The target was a peptidase A2 domain-containing protein from the Terrabacteria group.

Target sequence: MNTVIHLSNSDLPFIEIIVYYNNKSIRLPRVLIDTGSSSTILKLDLVEEIGLTVELDDVLGTISGVGGSEFVFFKTVDAIEINDFRIENFQVDIGTMNYGINIDGIIGMDFLLRARGIIDLNELILICK

Starting antibody Fv, numbered sequentially along each chain: VH: QITLKESGPTLVKPTQTLTLTCTFSGFSLADPNSINSWIRQPPGKALEWLASILGDDRQLYNPSLKSRLTVTKDTSKNQVVLTMTNMDPVDTATYYCARRVDLALAYWGQGTLVTVSS VL: DIQMTQSPSSLSTSVGDRVTITCRASQDIRKSLAWYQQKPGKAPKLLIYDASSLQSGVASRFSGSGSGTDFTFTISSLQPEDVATYFCQQYLTVLLTFGQGTKLEIK

This is the structural model for those sequences.
């Protein structure tokens, strides 16, 4: 499976994903591919629409990456879909993501390794196997 | 040096609303990566978490008390405010504000004893 | 809710003795456990976080161990100033819960 990588004006690599949770879905068109992040992070304000909200039983943690360290809470989403490629029962971090850039989320190394992802910067595509 | 100080009434009557203020020194509440909490301790009993307010102003409440609690933040005054409605004698406790840095509660106020009686 | 159960509820011992207090979580909390000291009329003071990490400025006679559901707090040689109530607290989840405390006294 291939998906097109869209470069921002600052040459940052963005893709579109679909997140599934509790029989709902949301399209996130500006998700940053970030090999410098150990975890995949979704923006809280966006994913609240499908019920991904802070709950008292959520595990609280911290992450580091684009924009430094921040508090996040952990959720397991039903699926993340990129084009025709789908990973089910995937743990994501949910955070406010106030980094001063317009992003909907971050695809980190946890997803990329599980997807056996190939980032082809010559063709500007992400390949998931 | 980070310090926290609780202020408010020490005696309230049943059914009244309690308002407590936590004032921070040596740290700005404008920091988005903070969690500030209210915790109470009835005499001789365990500590009980009441509420937290996150750096983005989201509020979290103990579900057993949620209908009675409101937590707010005033960054210009560097204050976190707890309001608890319909006070009852069983709510007599020392009320603490505390700050969660990383994951543990590293900073605590001195606490204020609130007595609820006729 | 993750319930935290401490044992014993009170303890009376002599200066120089080794003190051991245990805390059991109702579910696996990994290492997300803190220990606090509370002297009468004072706020709690963080002693140990991450189950075994000593907070800055805390005396080395205090230690913690464990993971999962069973945790131990130890004072290697009790000092007179250690008379206090000690309690554990889990912080794995957004909801914070505390042990009921162990009152430590000197004979």
């Amino acid at each position: 499976m291939n998906t097109v990588i869209h470069l921002s004006n600052s040459d940052l690599p963005f893709i579109e994903i679909i997140v599934y949770y509790n029989n709902k879905s949301i399209r996130l068109p500006r998700v940053l591919i970030d090999t410098g992040s150990s975890s995949t992070i979704l923006k809280l304000d966006l994913v609240e629409e499908i019920g991904l909200t802070v709950e008292l039983d959520d595990v609280l943690g911290t992450i580091s990456g684009v924009g430094g360290s921040e508090f996040v809470f952990f959720k397991t989403v039903d699926a993340i879909e990129i084009n025709d490629f789908r990973i089910e029962n995937f743990q994501v971090d949910i955070g406010t993501m106030n980094y001063g850039i317009n992003i909907d989320g971050i695809i980190g190394m946890d997803f990329l390794l599980r997807a056996r992802g190939i980032i082809d910067l010559n063709e500007l595509i992400l390949i998931c196997k | 040096q980070i310090t926290l100080k609780e202020s408010g009434p020490t005696l309230v009557k049943p059914t009244q609303t309690l308002t407590l203020t936590c004032t921070f020194s040596g740290f700005s509440l404008a920091d988005p990566n903070s969690i500030n909490s209210w915790i109470r301790q009835p005499p001789g009993k365990a500590l009980e978490w009441l509420a937290s307010i996150l750096g983005d102003d989201r509020q979290l409440y103990n579900p057993s008390l949620k209908s009675r609690l409101t937590v707010t933040k005033d960054t210009s005054k560097n204050q976190v405010v707890l309001t608890m409605t319909n006070m009852d004698p069983v709510d007599t406790a020392t009320y603490y504000c505390a700050r969660r840095v990383d994951l543990a509660l590293a900073y605590w106020g001195q606490g204020t004893l609130v007595t609820v009686s006729s | 809710d993750i319930q935290m159960t401490q044992s014993p509820s009170s303890l009376s011992t002599s200066v120089g003795d080794r003190v051991t207090i245990t805390c059991r979580a109702s579910q696996d909390i990994r290492k997300s456990l803190a220990w606090y000291q509370q002297k009468p009329g004072k706020a709690p003071k963080l002693l140990i976080y991450d189950a075994s990490s000593l907070q800055s400025g805390v005396a080395s006679r205090f230690s913690g161990s464990g993971s999962g559901t069973d945790f131990t707090f130890t004072i290697s040689s009790l000092q007179p100033e250690d008379v206090a109530t000690y309690f554990c607290q889990q912080y794995l989840t957004v909801l914070l819960t505390f042990g009921q405390g162990t009152k430590l006294e000197i004979k």

None of these binders was made or assayed; all structures and effects on binding are predictions.

## Design 1: VH N33P/I35L

In CDR-H1 of the starting design, VH N33 hydrogen-bonded to the backbone of target S69 and lay against E70, while VH I35 rested on target F71. With both replaced, predicted binding was essentially unchanged, and the start remained the running best. Proline lost the hydrogen bond but contacted target S69, E70 and F71, perhaps an even trade, and leucine kept the contact with F71.

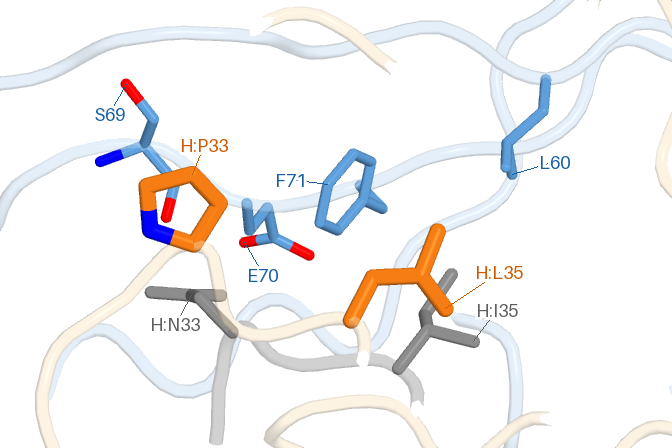
VH N33P/I35L beside target S69, E70 and F71, with old side chains gray, new ones orange and target residues blue. Only one of the repeated predictions is pictured each time, with dashes for its possible hydrogen bonds; the text goes by what most predictions agree on, which may be fewer bonds.

## Design 2: VH N33D/Y61T

VH N33, bonded to the target S69 backbone, was replaced along with VH Y61 in CDR-H2, which grazed target L56. The pair had no clear effect on predicted stability and was dropped. Aspartate only brushed the target, and threonine stayed peripheral. Elsewhere, VH R58 lost its salt bridge to target D45, and VH L103 gained contact with target T62, possibly offsetting the losses.

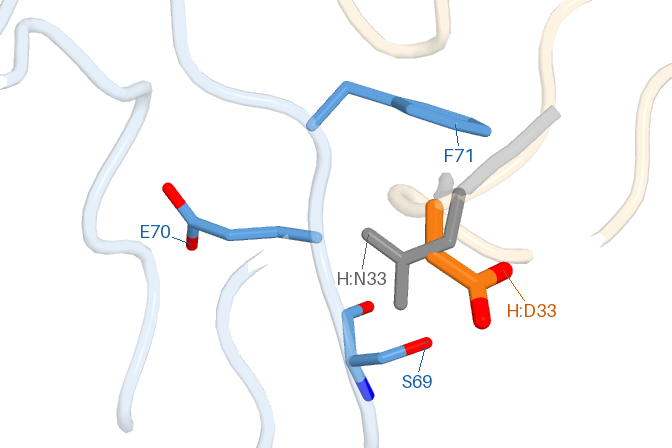
VH N33D near target S69, E70 and F71.

## Design 3: VH D102A/L103I

In CDR-H3, VH D102 skimmed target F71, and VH L103 lightly touched target L60, G61 and F71. Predicted binding stayed level with the start, which was retained. Alanine made only faint contacts and isoleucine no lasting ones, so there was probably little to lose. VH D56 also came near the like-charged target D45.

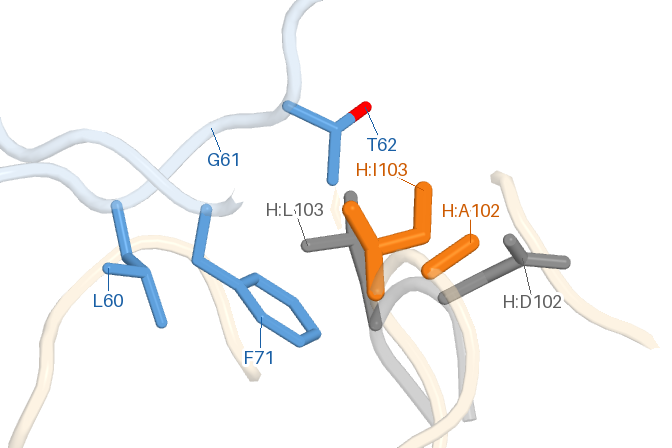
VH D102A/L103I with target L60, G61, T62 and F71.

## Design 4: VH D56N/R58D

In CDR-H2, VH D56 lay against target T96, while VH R58 contacted target L44 and formed salt bridges with D45 and E48. The substitutions were predicted to stabilize the complex, and this design became the running best.

VH N56 hydrogen-bonded to target D45, and VH P32, L60 and L103 gained contacts with target N98, L56 and G61, respectively. A neutral amide plausibly suited this acidic patch better than a carboxylate. Yet VH D58 gave up the salt bridges and put a negative charge near target E48, so the contacts explain the gain only in part.

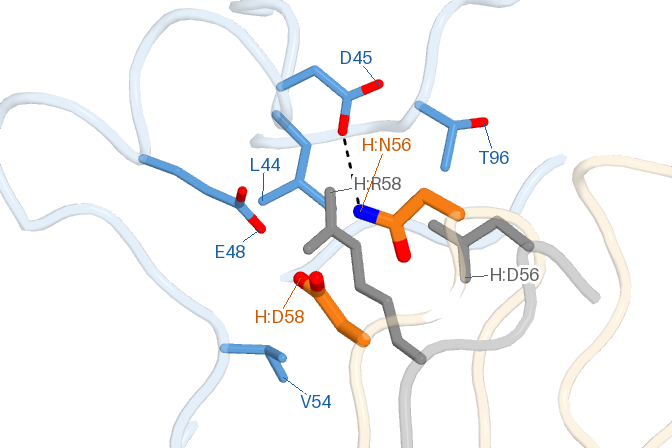
VH D56N/R58D with target L44, D45, E48 and T96.

## Design 5: VH P32G

VH P32 in CDR-H1 rested against target N98. Changing it to glycine left predicted binding about the same, and design 4 stood. Glycine had no persistent contact, while VH N56 picked up one with target T96. The proline ring apparently contributed little that could not be made up nearby.

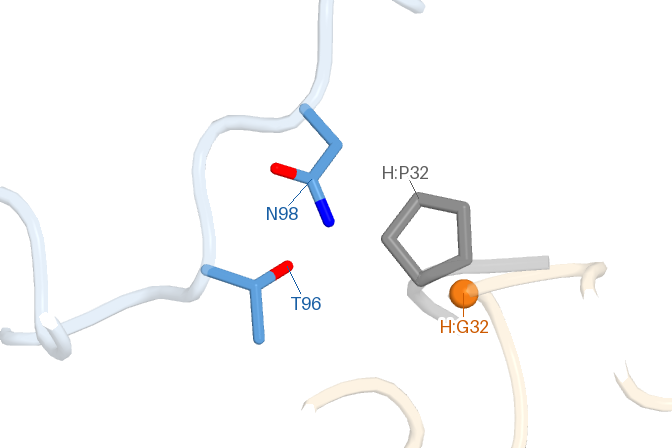
VH P32G near target T96 and N98.

## Design 6: VH N33Y/R100F

In the running best, VH N33 lay against target E70, and VH R100 in CDR-H3 grazed target L60 and F71. Predicted binding was weaker with the aromatic pair. Tyrosine contacted target S69 and E70, and phenylalanine met F71, but VL V94 lost its backbone hydrogen bonds to target L56 and D58 and its packing against D58. The bulky rings may have shifted the Fv on the target, though neither was tried alone.

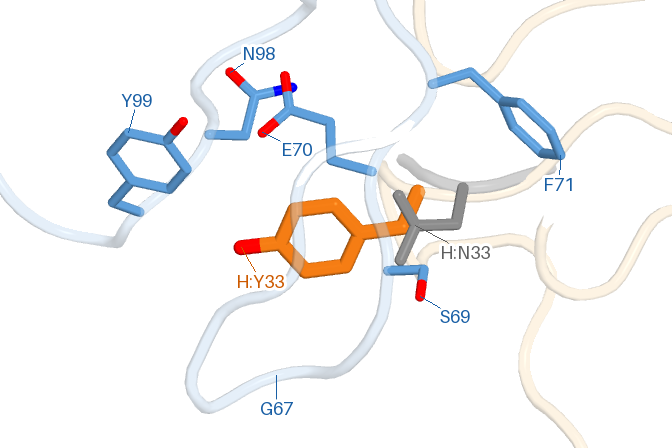
VH N33Y among target S69, E70, F71 and N98.

## Design 7: VH N33D and VL L95D

VH N33 contacted target E70, while VL L95 in CDR-L3 held target L56 through both packing and a backbone hydrogen bond. The aspartates were predicted to destabilize the complex. All these contacts persisted, so they do not explain the result. Since VH N33D had been tolerated in design 2, the likelier cost was placing a charge at VL 95, against a hydrophobic leucine.

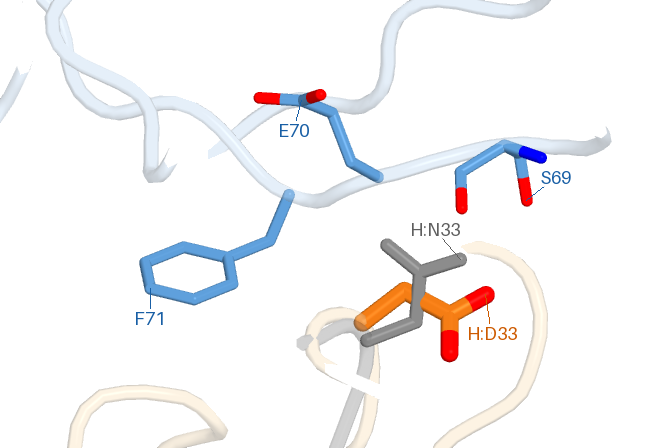
VH N33D beside target S69, E70 and F71.

## Design 8: VH N56Q/L103Y

VH N56 hydrogen-bonded to target D45, and VH L103 lay across target L60, G61, T62 and F71. The design was predicted to bind more weakly than the running best. Glutamine, longer by a methylene, made no lasting contact. Tyrosine lost target L60 but kept the rest and added hydrogen bonds to T62. These apparently did not repay the missing bond to D45 or the cost of fitting a larger ring.

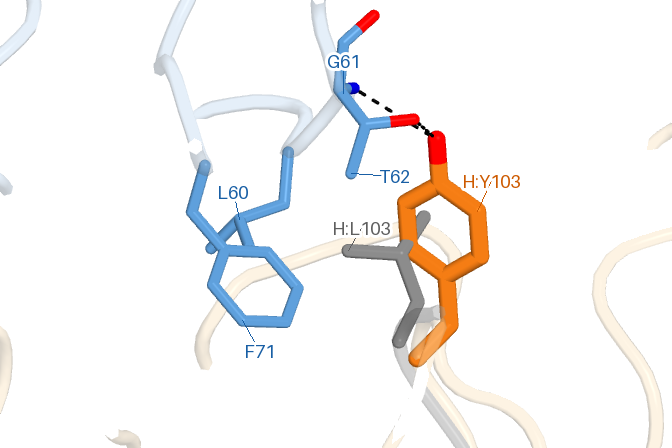
VH L103Y with target L60, G61, T62 and F71.

## Design 9: VH L103Y and VL L95Y

VH L103 covered target L60 to T62 and F71, and VL L95 sat against target L56. Replacing both with tyrosine weakened predicted binding. VH Y103 only grazed target T62, and VL Y95 kept its backbone bond but lost its packing. VH N56 also lost its bond to target D45, and VL V94 its packing with target V54 and D58. Such scattered losses suggest that the rings disturbed the overall fit.

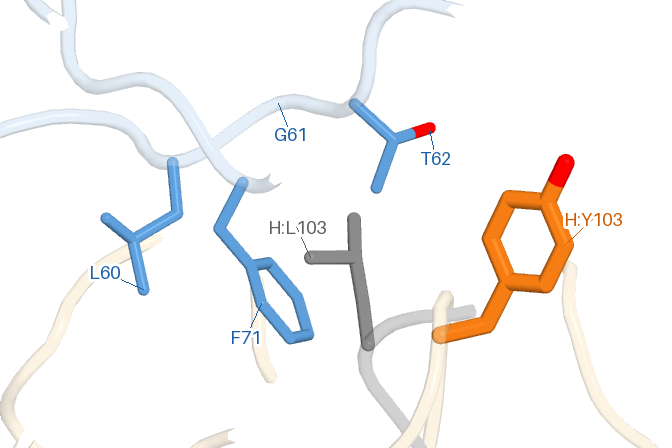
VH L103Y near target L60, G61, T62 and F71.

## Design 10: VH L60E and VL L95V

VH L60 in CDR-H2 contacted target V54 and L56, and VL L95 also engaged L56. The modelled complex was destabilized. Glutamate kept only the L56 contact, and valine lost the backbone bond. Contacts of VH W49 with target L56, VH N56 with target D45 and VL V94 with target V54 also disappeared. A charge and a shorter side chain probably covered this hydrophobic patch poorly.

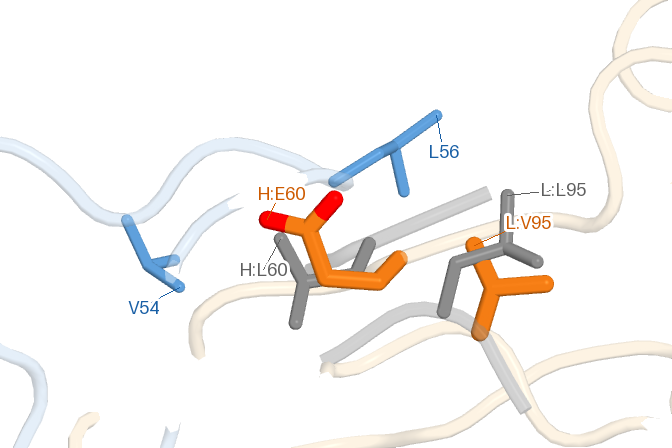
VH L60E and VL L95V with target V54 and L56.

## Design 11: VH L60D and VL L92G

VH L60 lay on target V54 and L56, while VL L92 in CDR-L3 contacted target V59 and bonded to the backbone of target L60. Predicted binding was far weaker. The Fv could not be placed reliably, so the new contacts are unknown. Adding charge at one hydrophobic contact while removing the side chain from another may have undermined both.

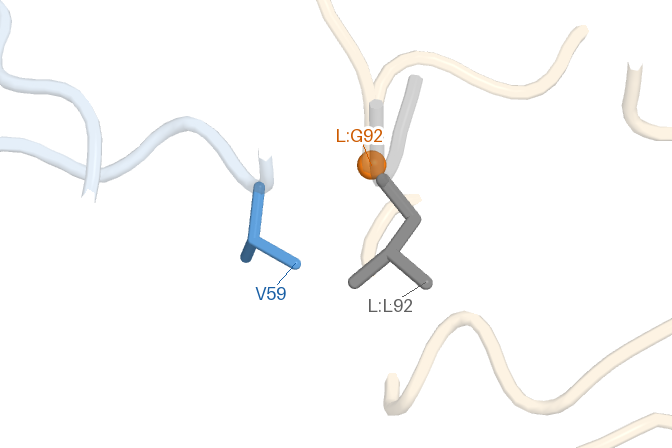
VL L92G beside target V59.

## Design 12: VH L103I and VL L92I

VH L103 spanned target L60 to T62 and F71, and VL L92 engaged target V59 and the L60 backbone. The isoleucines were predicted to destabilize the complex. VH I103 made no steady contact, VL I92 kept target V59 but lost its backbone bond, and VL V94 no longer packed against target D58. Branching next to the backbone may have spoiled the fit. VH L103I had been tolerated in design 3, but that leucine then had less contact to lose.

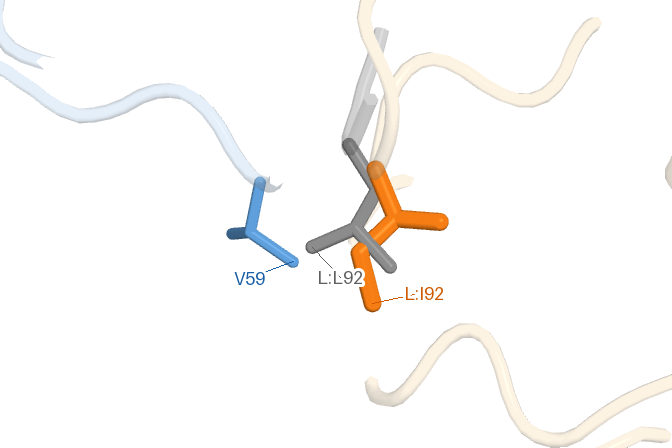
VL L92I beside target V59.

## Design 13: VH P32H and VL V94R

VH P32 touched target N98. VL V94 sat among target V54, L56, D58 and L60, with backbone hydrogen bonds to L56 and D58. The pair was predicted to destabilize the complex severely, and no dependable bound structure emerged. Since VH 32 had tolerated glycine, suspicion falls on the long, charged arginine in a largely hydrophobic site, although histidine may have contributed.

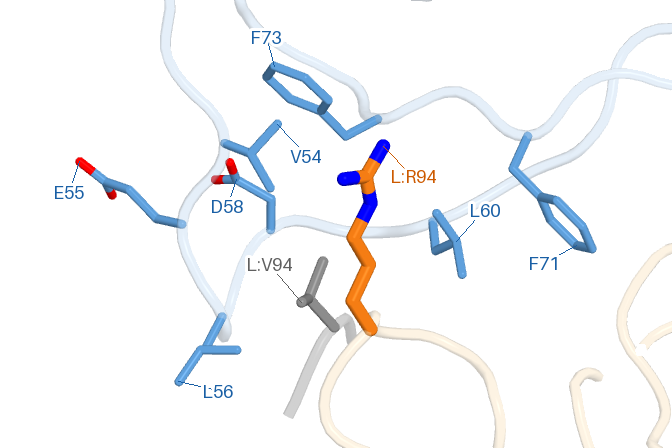
VL V94R among target V54, L56, D58 and L60.

## Design 14: VH P32D/D102N

In design 4, still the running best, VH P32 contacted target N98, and VH D102 had no steady partner. Predicted binding became stronger, and both substitutions were carried forward.

The backbone of VH D32 hydrogen-bonded to target N98, and VH N33 gained packing and hydrogen bonds with the same residue. VH N102 brushed target T62 and S69. Unlike proline, aspartate has a backbone NH and more freedom, which may have let the loop settle against N98. Glycine had offered these too without benefit, so the aspartate side chain or VH D102N probably mattered. The gain came although VL V94 lost contact with target V54 and its backbone bonds to L56 and D58.

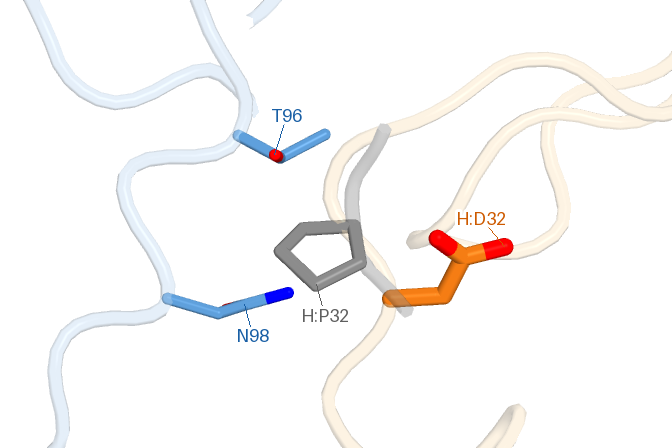
VH P32D near target T96 and N98.

## Design 15: VH D31P

VH D31 in CDR-H1 only grazed target N98. This single substitution was predicted to stabilize the complex relative to design 14, and it was kept. Proline touched N98 just as lightly, and VH N33 lost its hydrogen bond to the N98 side chain, so the contacts do not explain the gain. Proline may have stiffened the loop in a favorable shape.

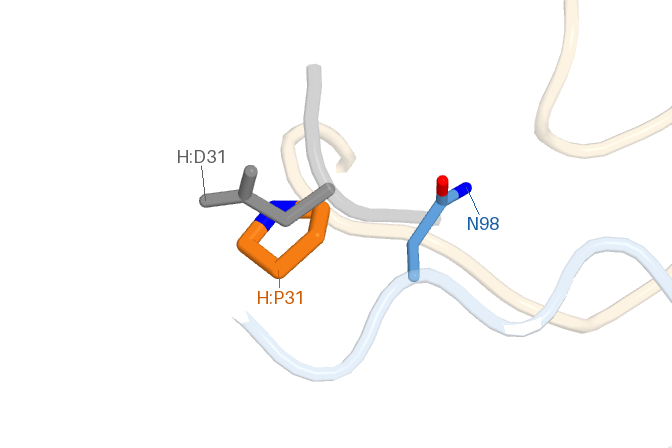
VH D31P beside target N98.

## What the predictions favor

Design 15 was the best overall. It carried VH D31P/P32D/D56N/R58D/D102N with an unchanged VL, and its predicted binding was far stronger than that of the start.

Final sequence: VH: QITLKESGPTLVKPTQTLTLTCTFSGFSLAPDNSINSWIRQPPGKALEWLASILGNDDQLYNPSLKSRLTVTKDTSKNQVVLTMTNMDPVDTATYYCARRVNLALAYWGQGTLVTVSS VL: DIQMTQSPSSLSTSVGDRVTITCRASQDIRKSLAWYQQKPGKAPKLLIYDASSLQSGVASRFSGSGSGTDFTFTISSLQPEDVATYFCQQYLTVLLTFGQGTKLEIK

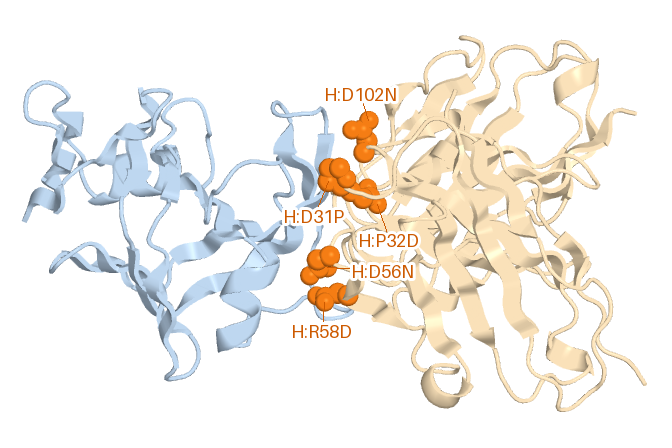
The final complex, with the target pale blue, the binder pale orange and side chains that differ from the start as orange spheres.

In this confidently modelled interface, hydrophobic side chains covered the target's exposed nonpolar residues. VH W49, L60 and P63 met target L56, VH L54 and L60 met target V54, and VH I35, L54 and L103 met target F71. VL L92, T93 and V94 ran along target L56 to L60, adding hydrogen bonds to its backbone. The predictions favor keeping leucine at VH 60, VH 103, VL 92 and VL 95, and valine at VL 94.

Around this core they favor short polar side chains: VH N56 bonding to target D45 and E48, VH N33 to target T96 and the M97 and N98 backbone, and VH N102, in the final model, to target S69. In CDR-H1 they favor proline at VH 31 followed by aspartate, whose backbone bonded to target N98.

They argue against charges at VH 60, VL 94 or VL 95, against removing the VL 92 side chain, and against aromatic or beta-branched replacements for these interface leucines. Most substitutions came in pairs, so these preferences are firmer for the combinations than for any single position.